# Fitting an antibody Fv to an AbrB/MazE/SpoVT family domain

This site poses a mixed chemical problem: phenylalanines and isoleucines lie among acidic, basic and amide side chains, so a binder has to cover greasy surface without stranding the polar groups beside it. The target is an AbrB/MazE/SpoVT family DNA-binding domain-containing protein from Salipaludibacillus agaradhaerens. Every structure and outcome here is computed, with no experiment behind it.

Target sequence: MENAHHLTLINTHLTCTFSRHQTVRLPYELRKKLPFLQRESVSVIFGDNQHEIKIVRPGPESYHNEMSVNKNGTIRIPSEIKKFMSIKEGDVLSIFLFHNHEGLVLYRC

Starting Fv: VH: EVQLVQSGAEVKKPGASVKVSCKASGYTFTSYAISWVRQAPGQRLEWMGYIRPGNGNTKYNEKFTGRVTITRDTSASTAYMELSSLRSEDTAVYYCAREKRLPMPSGSITLAYWGQGTLVTVSS VL: DIQMTQSPSSLSASVGDRVTITCRASQDIRNYVNWYQQKPGKAPKLLLYYSKLLQSGVPSRFSGSGSGTDYTLTISSLQPEDFATYFCQQMYSYPTTFGGGTKVEIK

A model of the two together, with the target as the first chain:
Amino acid sequence: MENAHHLTLINTHLTCTFSRHQTVRLPYELRKKLPFLQRESVSVIFGDNQHEIKIVRPGPESYHNEMSVNKNGTIRIPSEIKKFMSIKEGDVLSIFLFHNHEGLVLYRC
Amino acid sequence: EVQLVQSGAEVKKPGASVKVSCKASGYTFTSYAISWVRQAPGQRLEWMGYIRPGNGNTKYNEKFTGRVTITRDTSASTAYMELSSLRSEDTAVYYCAREKRLPMPSGSITLAYWGQGTLVTVSS
Amino acid sequence: DIQMTQSPSSLSASVGDRVTITCRASQDIRNYVNWYQQKPGKAPKLLLYYSKLLQSGVPSRFSGSGSGTDYTLTISSLQPEDFATYFCQQMYSYPTTFGGGTKVEIK
């Protein structure tokens, strides 16, 4: 019954880069507009395919995939996602916003 | 080393109840959900539900709603599954299994660690 | 509920053979699929999760692929310890459901 993947996306025209430390840094202009990014942590989960990462508000049942959001907007990417997507240092990810503003999709072309 | 040790085999009459225990060790009991899965002879695995031991929250397969109750005792690091109003078709091996933590949406269940199984036989 | 249909239900193979087992979901499950091995009298053992990620301790001869509704488990060179029943599981929506299994037997 739980089906959490039918959201319209808005292209922010912003990007982030996958670092050698398995992190991405979200731009400040985006972070200041999104209440869920002003919490101490977010859930970083698999996207719908091997090109996508979802970053969403932590729910009651997603406690084990919570990642800290550093004050610079830096978020660590789980190793399972790196493996699944074969992401490497320097890869550029386009940032899409859920139309309800409760999540992001990071997309690698 | 993660271990799940289940209580022994049981023989029940129709209409009775059975309560199977699952004692966990080798990890922080309250940090991982435990599922109960059964397998009738020659049949596919069937998920019955889970418990999150830290807060006691449960989720059940609606197929078993009204008959299955999953509980835990955090001081004993033990989960329990009770199935009531037993019928002959409830004859199966009952497994407890602990989740693998993955960066997935709520409700995604991956079962990496399994108990040895408990045979429950329901016969007249 | 999402139904998982495995094929074949059984197969016979020799040591060294390449074995392919398929699982079809009744709807798109977006790689939310796990694979398990089960030997008689034993609990299932997780082999692959999220379609193609290898569980710790599982030999690299096991691999997974697929998308949408169709997923496969491949054993590149069958070993004597691989004779078992294999199950897929969808974890896309509640209730999680399993395939009927594929029994791999020695030829």

Numbering runs sequentially along each chain. Each mutant is made from the baseline, meaning the best design so far, and compared with it.

## CDR-H3 and CDR-L2

When heavy-chain serine 106 to threonine and light-chain lysine 52 to phenylalanine are modeled together, the complex is greatly destabilized. In the baseline, Ser106 rests against target Glu61, while Lys52 hydrogen-bonds to target Gln50 and lies along Phe84. The mutant cannot be placed reliably, so its contacts are unknown. Crowding by threonine or loss of lysine's polar tip could be responsible.

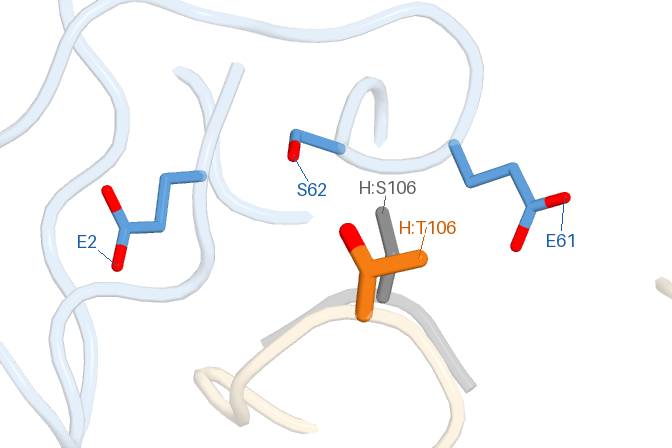
Heavy-chain serine 106 to threonine near target Glu61 and Ser62, with the old side chain gray, the new one orange and target residues blue. Dashes in these pictures mark polar contacts in a single prediction; the text goes by what most predictions agree on, which may be fewer bonds.

Predicted affinity for heavy-chain arginine 101 to lysine plus methionine 104 to alanine goes up sharply. Lysine keeps arginine's charge and its packing on target His64. Alanine gives up methionine's contact with target Phe46 but retains the backbone hydrogen bond to Asn65, and heavy-chain Leu102 comes off target Glu80. Smaller side chains may let the loop settle more comfortably, though neither edit can be credited alone. Both enter the baseline.

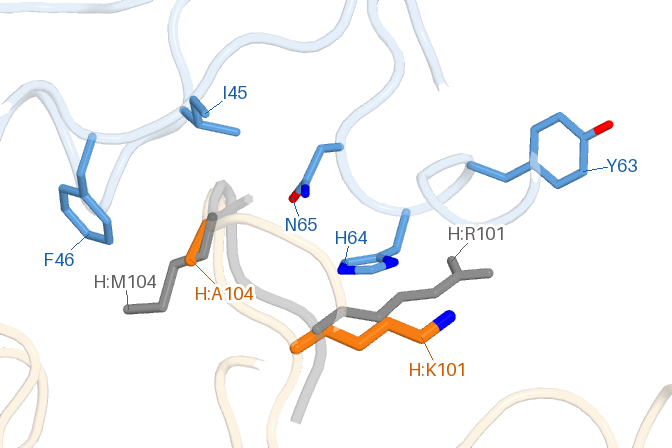
Heavy-chain arginine 101 to lysine and methionine 104 to alanine, with target Phe46, His64 and Asn65.

Relative to the baseline, heavy-chain asparagine 57 to isoleucine with light-chain tyrosine 50 to leucine weakens the predicted association. Position 57, in CDR-H2, has no lasting target contact either way. Leucine still reaches target Phe46 and Phe84, but lacks tyrosine's flat ring and its hydrogen bond to the Gly47 backbone. That makes position 50 the likelier cause, although it is not isolated here.

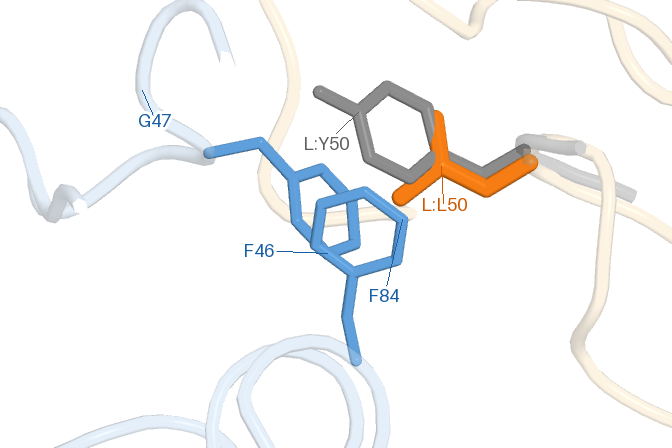
Light-chain tyrosine 50 to leucine beside target Phe46, Gly47 and Phe84.

## The CDR1 loops and the rim

Heavy-chain alanine 33 to proline comes back with essentially flat predicted affinity. Neither residue holds a contact with the target, and CDR-H1 apparently tolerates the more constrained backbone.

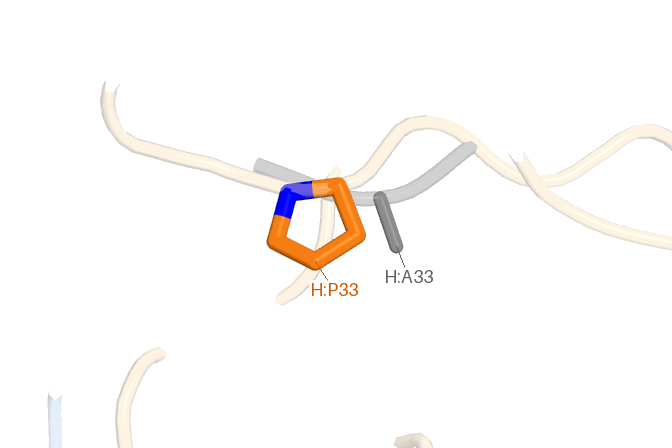
Heavy-chain alanine 33 to proline, with no target residue near enough to draw.

Modeling light-chain asparagine 31 to phenylalanine stabilizes the complex. Asparagine already lies against target Phe84, and phenylalanine keeps that contact while extending to target Asn49. A broad nonpolar ring probably covers this aromatic patch better than a small amide, which is costly to strip of water. Phe31 joins the baseline.

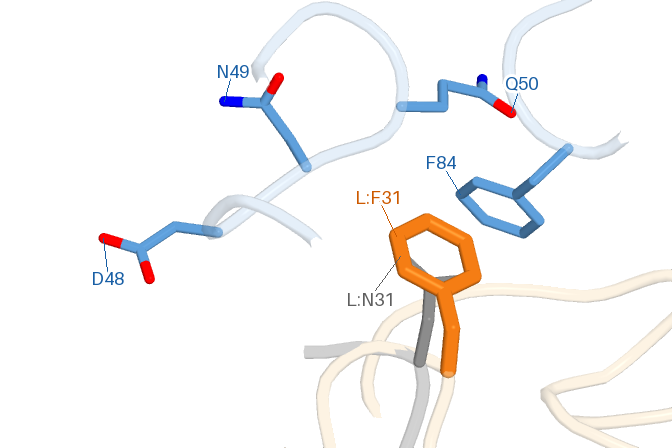
Light-chain asparagine 31 to phenylalanine, with target Asp48, Asn49, Gln50 and Phe84.

Predicted affinity for heavy-chain serine 108 to isoleucine plus light-chain glutamine 55 to glutamate stays about the same. Neither position engages the target steadily before or after, so the added bulk and charge seem to have no partner.

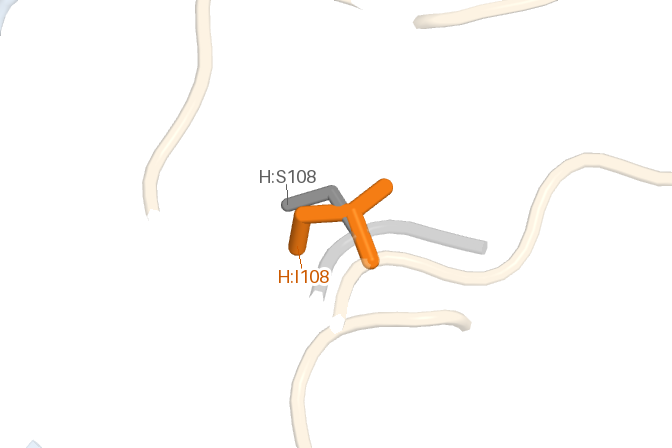
Heavy-chain serine 108 to isoleucine, with no target residue within drawing range.

## CDR-H3 beside target His64 and Asn65

Against the baseline, heavy-chain leucine 102 to isoleucine hardly alters the predicted association. Leucine only grazes target Asn65, whereas the isoleucine mutant forms a backbone hydrogen bond to it. That bond brings no evident gain, and Leu102 stays.

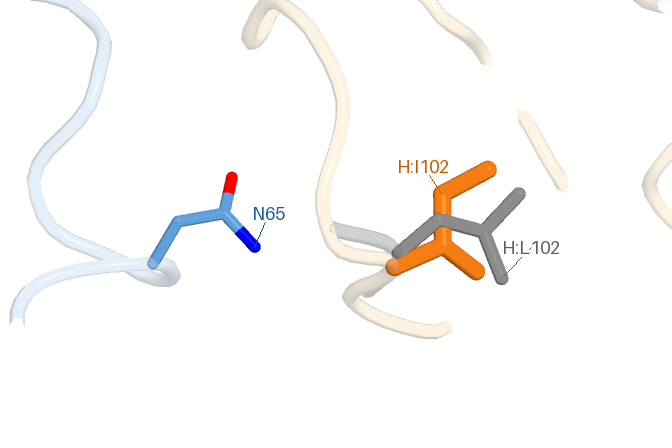
Heavy-chain leucine 102 to isoleucine next to target Asn65.

Pairing heavy-chain leucine 102 to isoleucine with light-chain glutamine 55 to glutamate also reads as flat in the prediction. This time the backbone hydrogen bond goes to target His64, and Glu55 remains unengaged. Light-chain Phe31 picks up target Gln50, while heavy-chain Ser106 loses its packing on Glu61. The changing partner suggests that position 102 has no firmly set hydrogen bond.

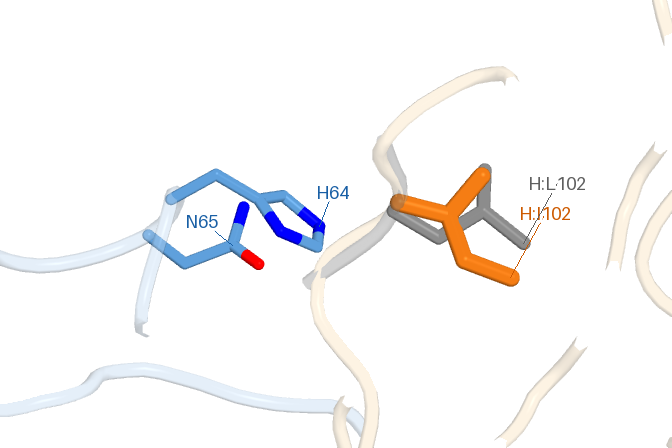
Heavy-chain leucine 102 to isoleucine with target His64 and Asn65.

When heavy-chain leucine 102 to glycine is modeled, the complex is destabilized. Glycine brushes target His64 and Asn65, much as leucine brushed Asn65, so direct contacts do not explain the loss. Since isoleucine is tolerated, a substantial side chain may help hold the loop's shape, which glycine would loosen.

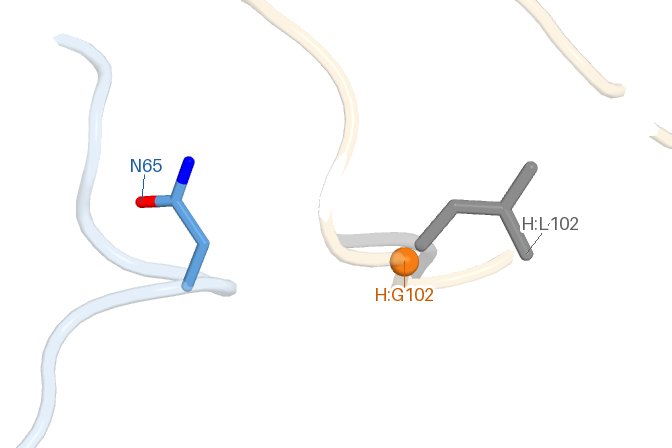
Heavy-chain leucine 102 to glycine near target Asn65.

## The light-chain face and the surrounding loops

Predicted affinity for light-chain serine 51 to threonine is about unchanged. Neither small hydroxyl residue makes a steady target contact. Light-chain Phe31 again reaches target Gln50, with no apparent benefit.

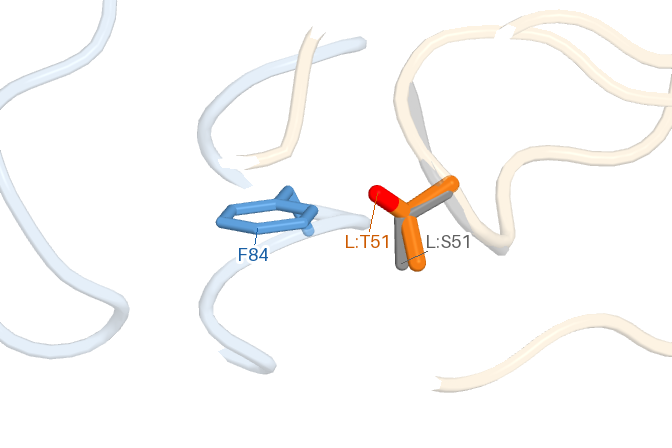
Light-chain serine 51 to threonine, with target Phe84.

Compared with the baseline, heavy-chain isoleucine 109 to glutamine with light-chain tyrosine 92 to arginine leaves the predicted association much as it was. Tyr92 touched target His5 in the starting design, but has no persistent contact in this baseline. Neither does Ile109, and the polar replacements find none.

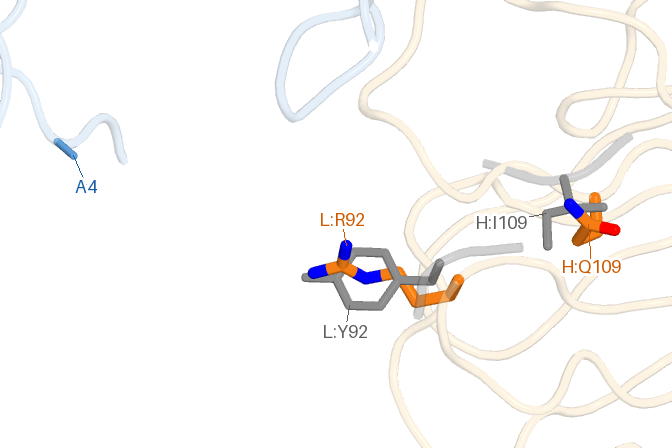
Light-chain tyrosine 92 to arginine and heavy-chain isoleucine 109 to glutamine, with target Ala4.

Combining heavy-chain alanine 33 to proline and leucine 102 to isoleucine gives a level affinity prediction. Pro33 stays clear of the target, and Ile102 only skims target His64 and Asn65. Packing on target Glu61 passes from heavy-chain Ser106 to Arg52. Edits that are neutral separately remain neutral together here.

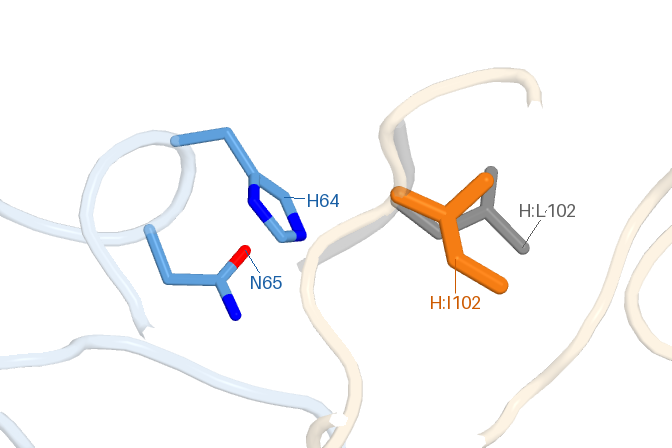
Heavy-chain leucine 102 to isoleucine alongside target His64 and Asn65.

With light-chain tyrosine 50 to histidine, the modeled complex is essentially unaffected. Both rings pack on target Phe46 and Phe84, and light-chain Arg30 gains packing on target Asp48. In this baseline Tyr50 already lacks the Gly47 hydrogen bond. Taken with the earlier leucine mutant, this suggests that a flat ring matters more than the hydroxyl. Tyr50 is retained.

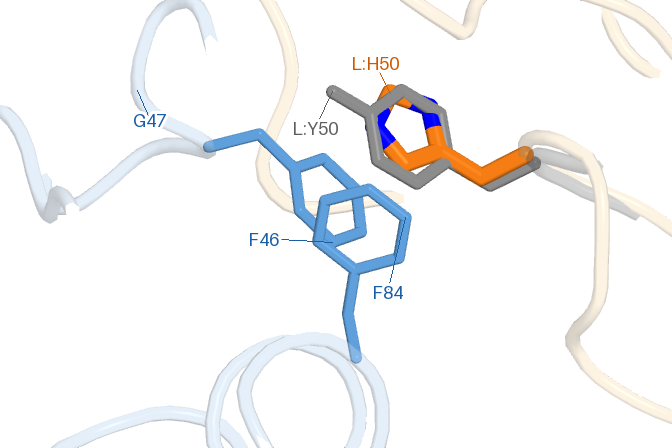
Light-chain tyrosine 50 to histidine, with target Phe46, Gly47 and Phe84.

## CDR-H3 and the surface around target Ile45 and Glu80

Predicted affinity for heavy-chain leucine 102 to glycine plus proline 105 to glycine goes down. Gly102 makes a backbone hydrogen bond to target Asn65, but proline's packing on target Ile45 dwindles to glancing contact with Ile45 and Asn3. A floppier, less well packed loop is plausible. However, Gly102 is unfavorable alone, so the cost of losing Pro105 is uncertain.

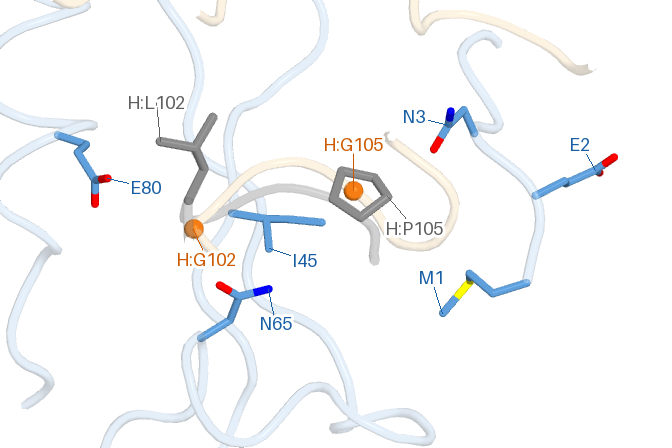
Heavy-chain leucine 102 to glycine and proline 105 to glycine, with target Asn3, Ile45, Asn65 and Glu80.

Relative to the baseline, heavy-chain glutamate 99 to arginine with light-chain tyrosine 49 to aspartate greatly weakens the predicted association. Glu99 has no steady target contact in this baseline, and framework Tyr49 only just reaches target Glu80. Neither replacement engages the target, and the Fv docks differently. Aspartate may repel Glu80, or the charge reversal may disturb the base of CDR-H3; this mutant cannot separate the two.

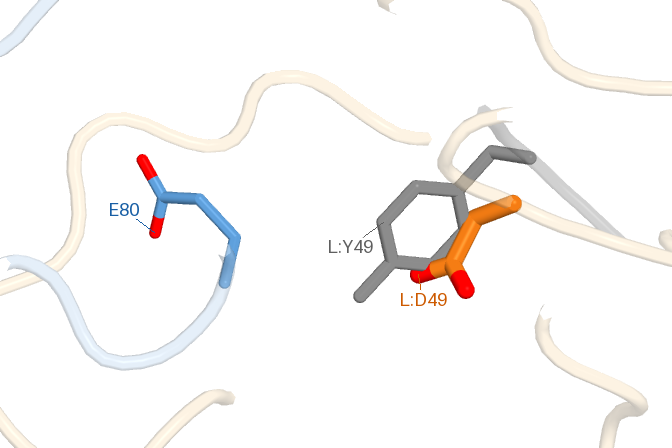
Light-chain tyrosine 49 to aspartate near target Glu80.

Heavy-chain proline 103 to leucine registers a steep drop in predicted affinity. Proline nestles among target Phe46, Pro78, Glu80 and Ile81, with a backbone-to-backbone hydrogen bond to Phe46. Leucine keeps all of this and adds Asn65. Elsewhere, heavy-chain Tyr32, Arg52 and Pro105 gain packing on target His64, Glu61 and His5 respectively, while light-chain Leu53 loses target Lys83. Added contacts cannot account for the drop; proline's compact ring and restricted backbone probably suit this pocket better.

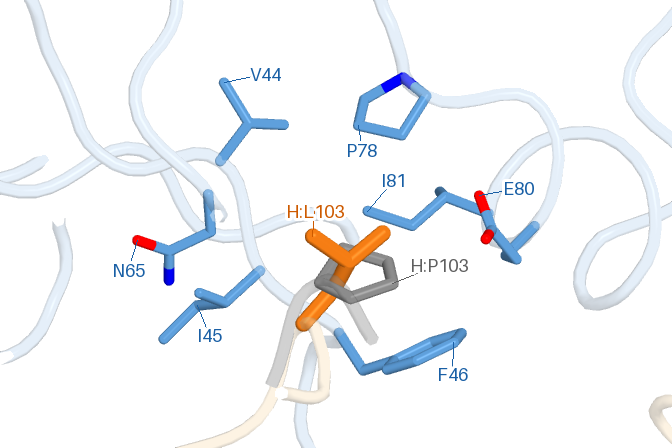
Heavy-chain proline 103 to leucine among target Phe46, Asn65, Pro78, Glu80 and Ile81.

## The resulting interface

The best design carries heavy-chain arginine 101 to lysine and methionine 104 to alanine, plus light-chain asparagine 31 to phenylalanine. It is predicted to bind far better than the start, with a confidently modeled interface.

Final Fv: VH: EVQLVQSGAEVKKPGASVKVSCKASGYTFTSYAISWVRQAPGQRLEWMGYIRPGNGNTKYNEKFTGRVTITRDTSASTAYMELSSLRSEDTAVYYCAREKKLPAPSGSITLAYWGQGTLVTVSS VL: DIQMTQSPSSLSASVGDRVTITCRASQDIRFYVNWYQQKPGKAPKLLLYYSKLLQSGVPSRFSGSGSGTDYTLTISSLQPEDFATYFCQQMYSYPTTFGGGTKVEIK

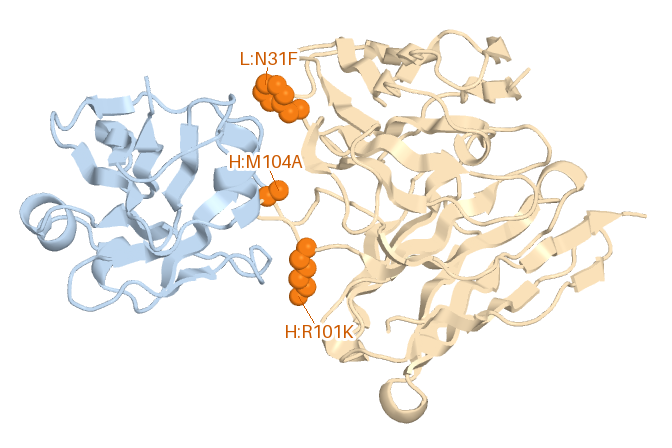
The final complex, with the target pale blue, the binder pale orange and side chains that differ from the start as orange spheres.

The predictions favor a compact, well-ordered CDR-H3. Heavy-chain Pro103 sits against target Phe46, Pro78, Glu80 and Ile81, with Pro105 on Ile45 and Ser106 hydrogen-bonded to the Glu61 backbone. Lys101, on target His64, and small Ala104 are favored as a pair, and position 102 accepts leucine or isoleucine.

On the light chain, the predictions favor covering target Phe46 and Phe84, with phenylalanine at 31, tyrosine or histidine at 50, and the existing Leu53. Polar contacts border that patch: light-chain Arg30 forms a salt bridge with target Asp48, and Lys52 hydrogen-bonds to the Phe84 backbone.

The models argue against leucine at heavy-chain 103 and glycine at 102. They also disfavor heavy-chain Thr106 with light-chain Phe52, heavy-chain Ile57 with light-chain Leu50, and heavy-chain Arg99 with light-chain Asp49, each tested only as a pair. Extra contacts alone are a poor guide here, and the predictions favor keeping the loop's shape while placing rings against the target's aromatic patch.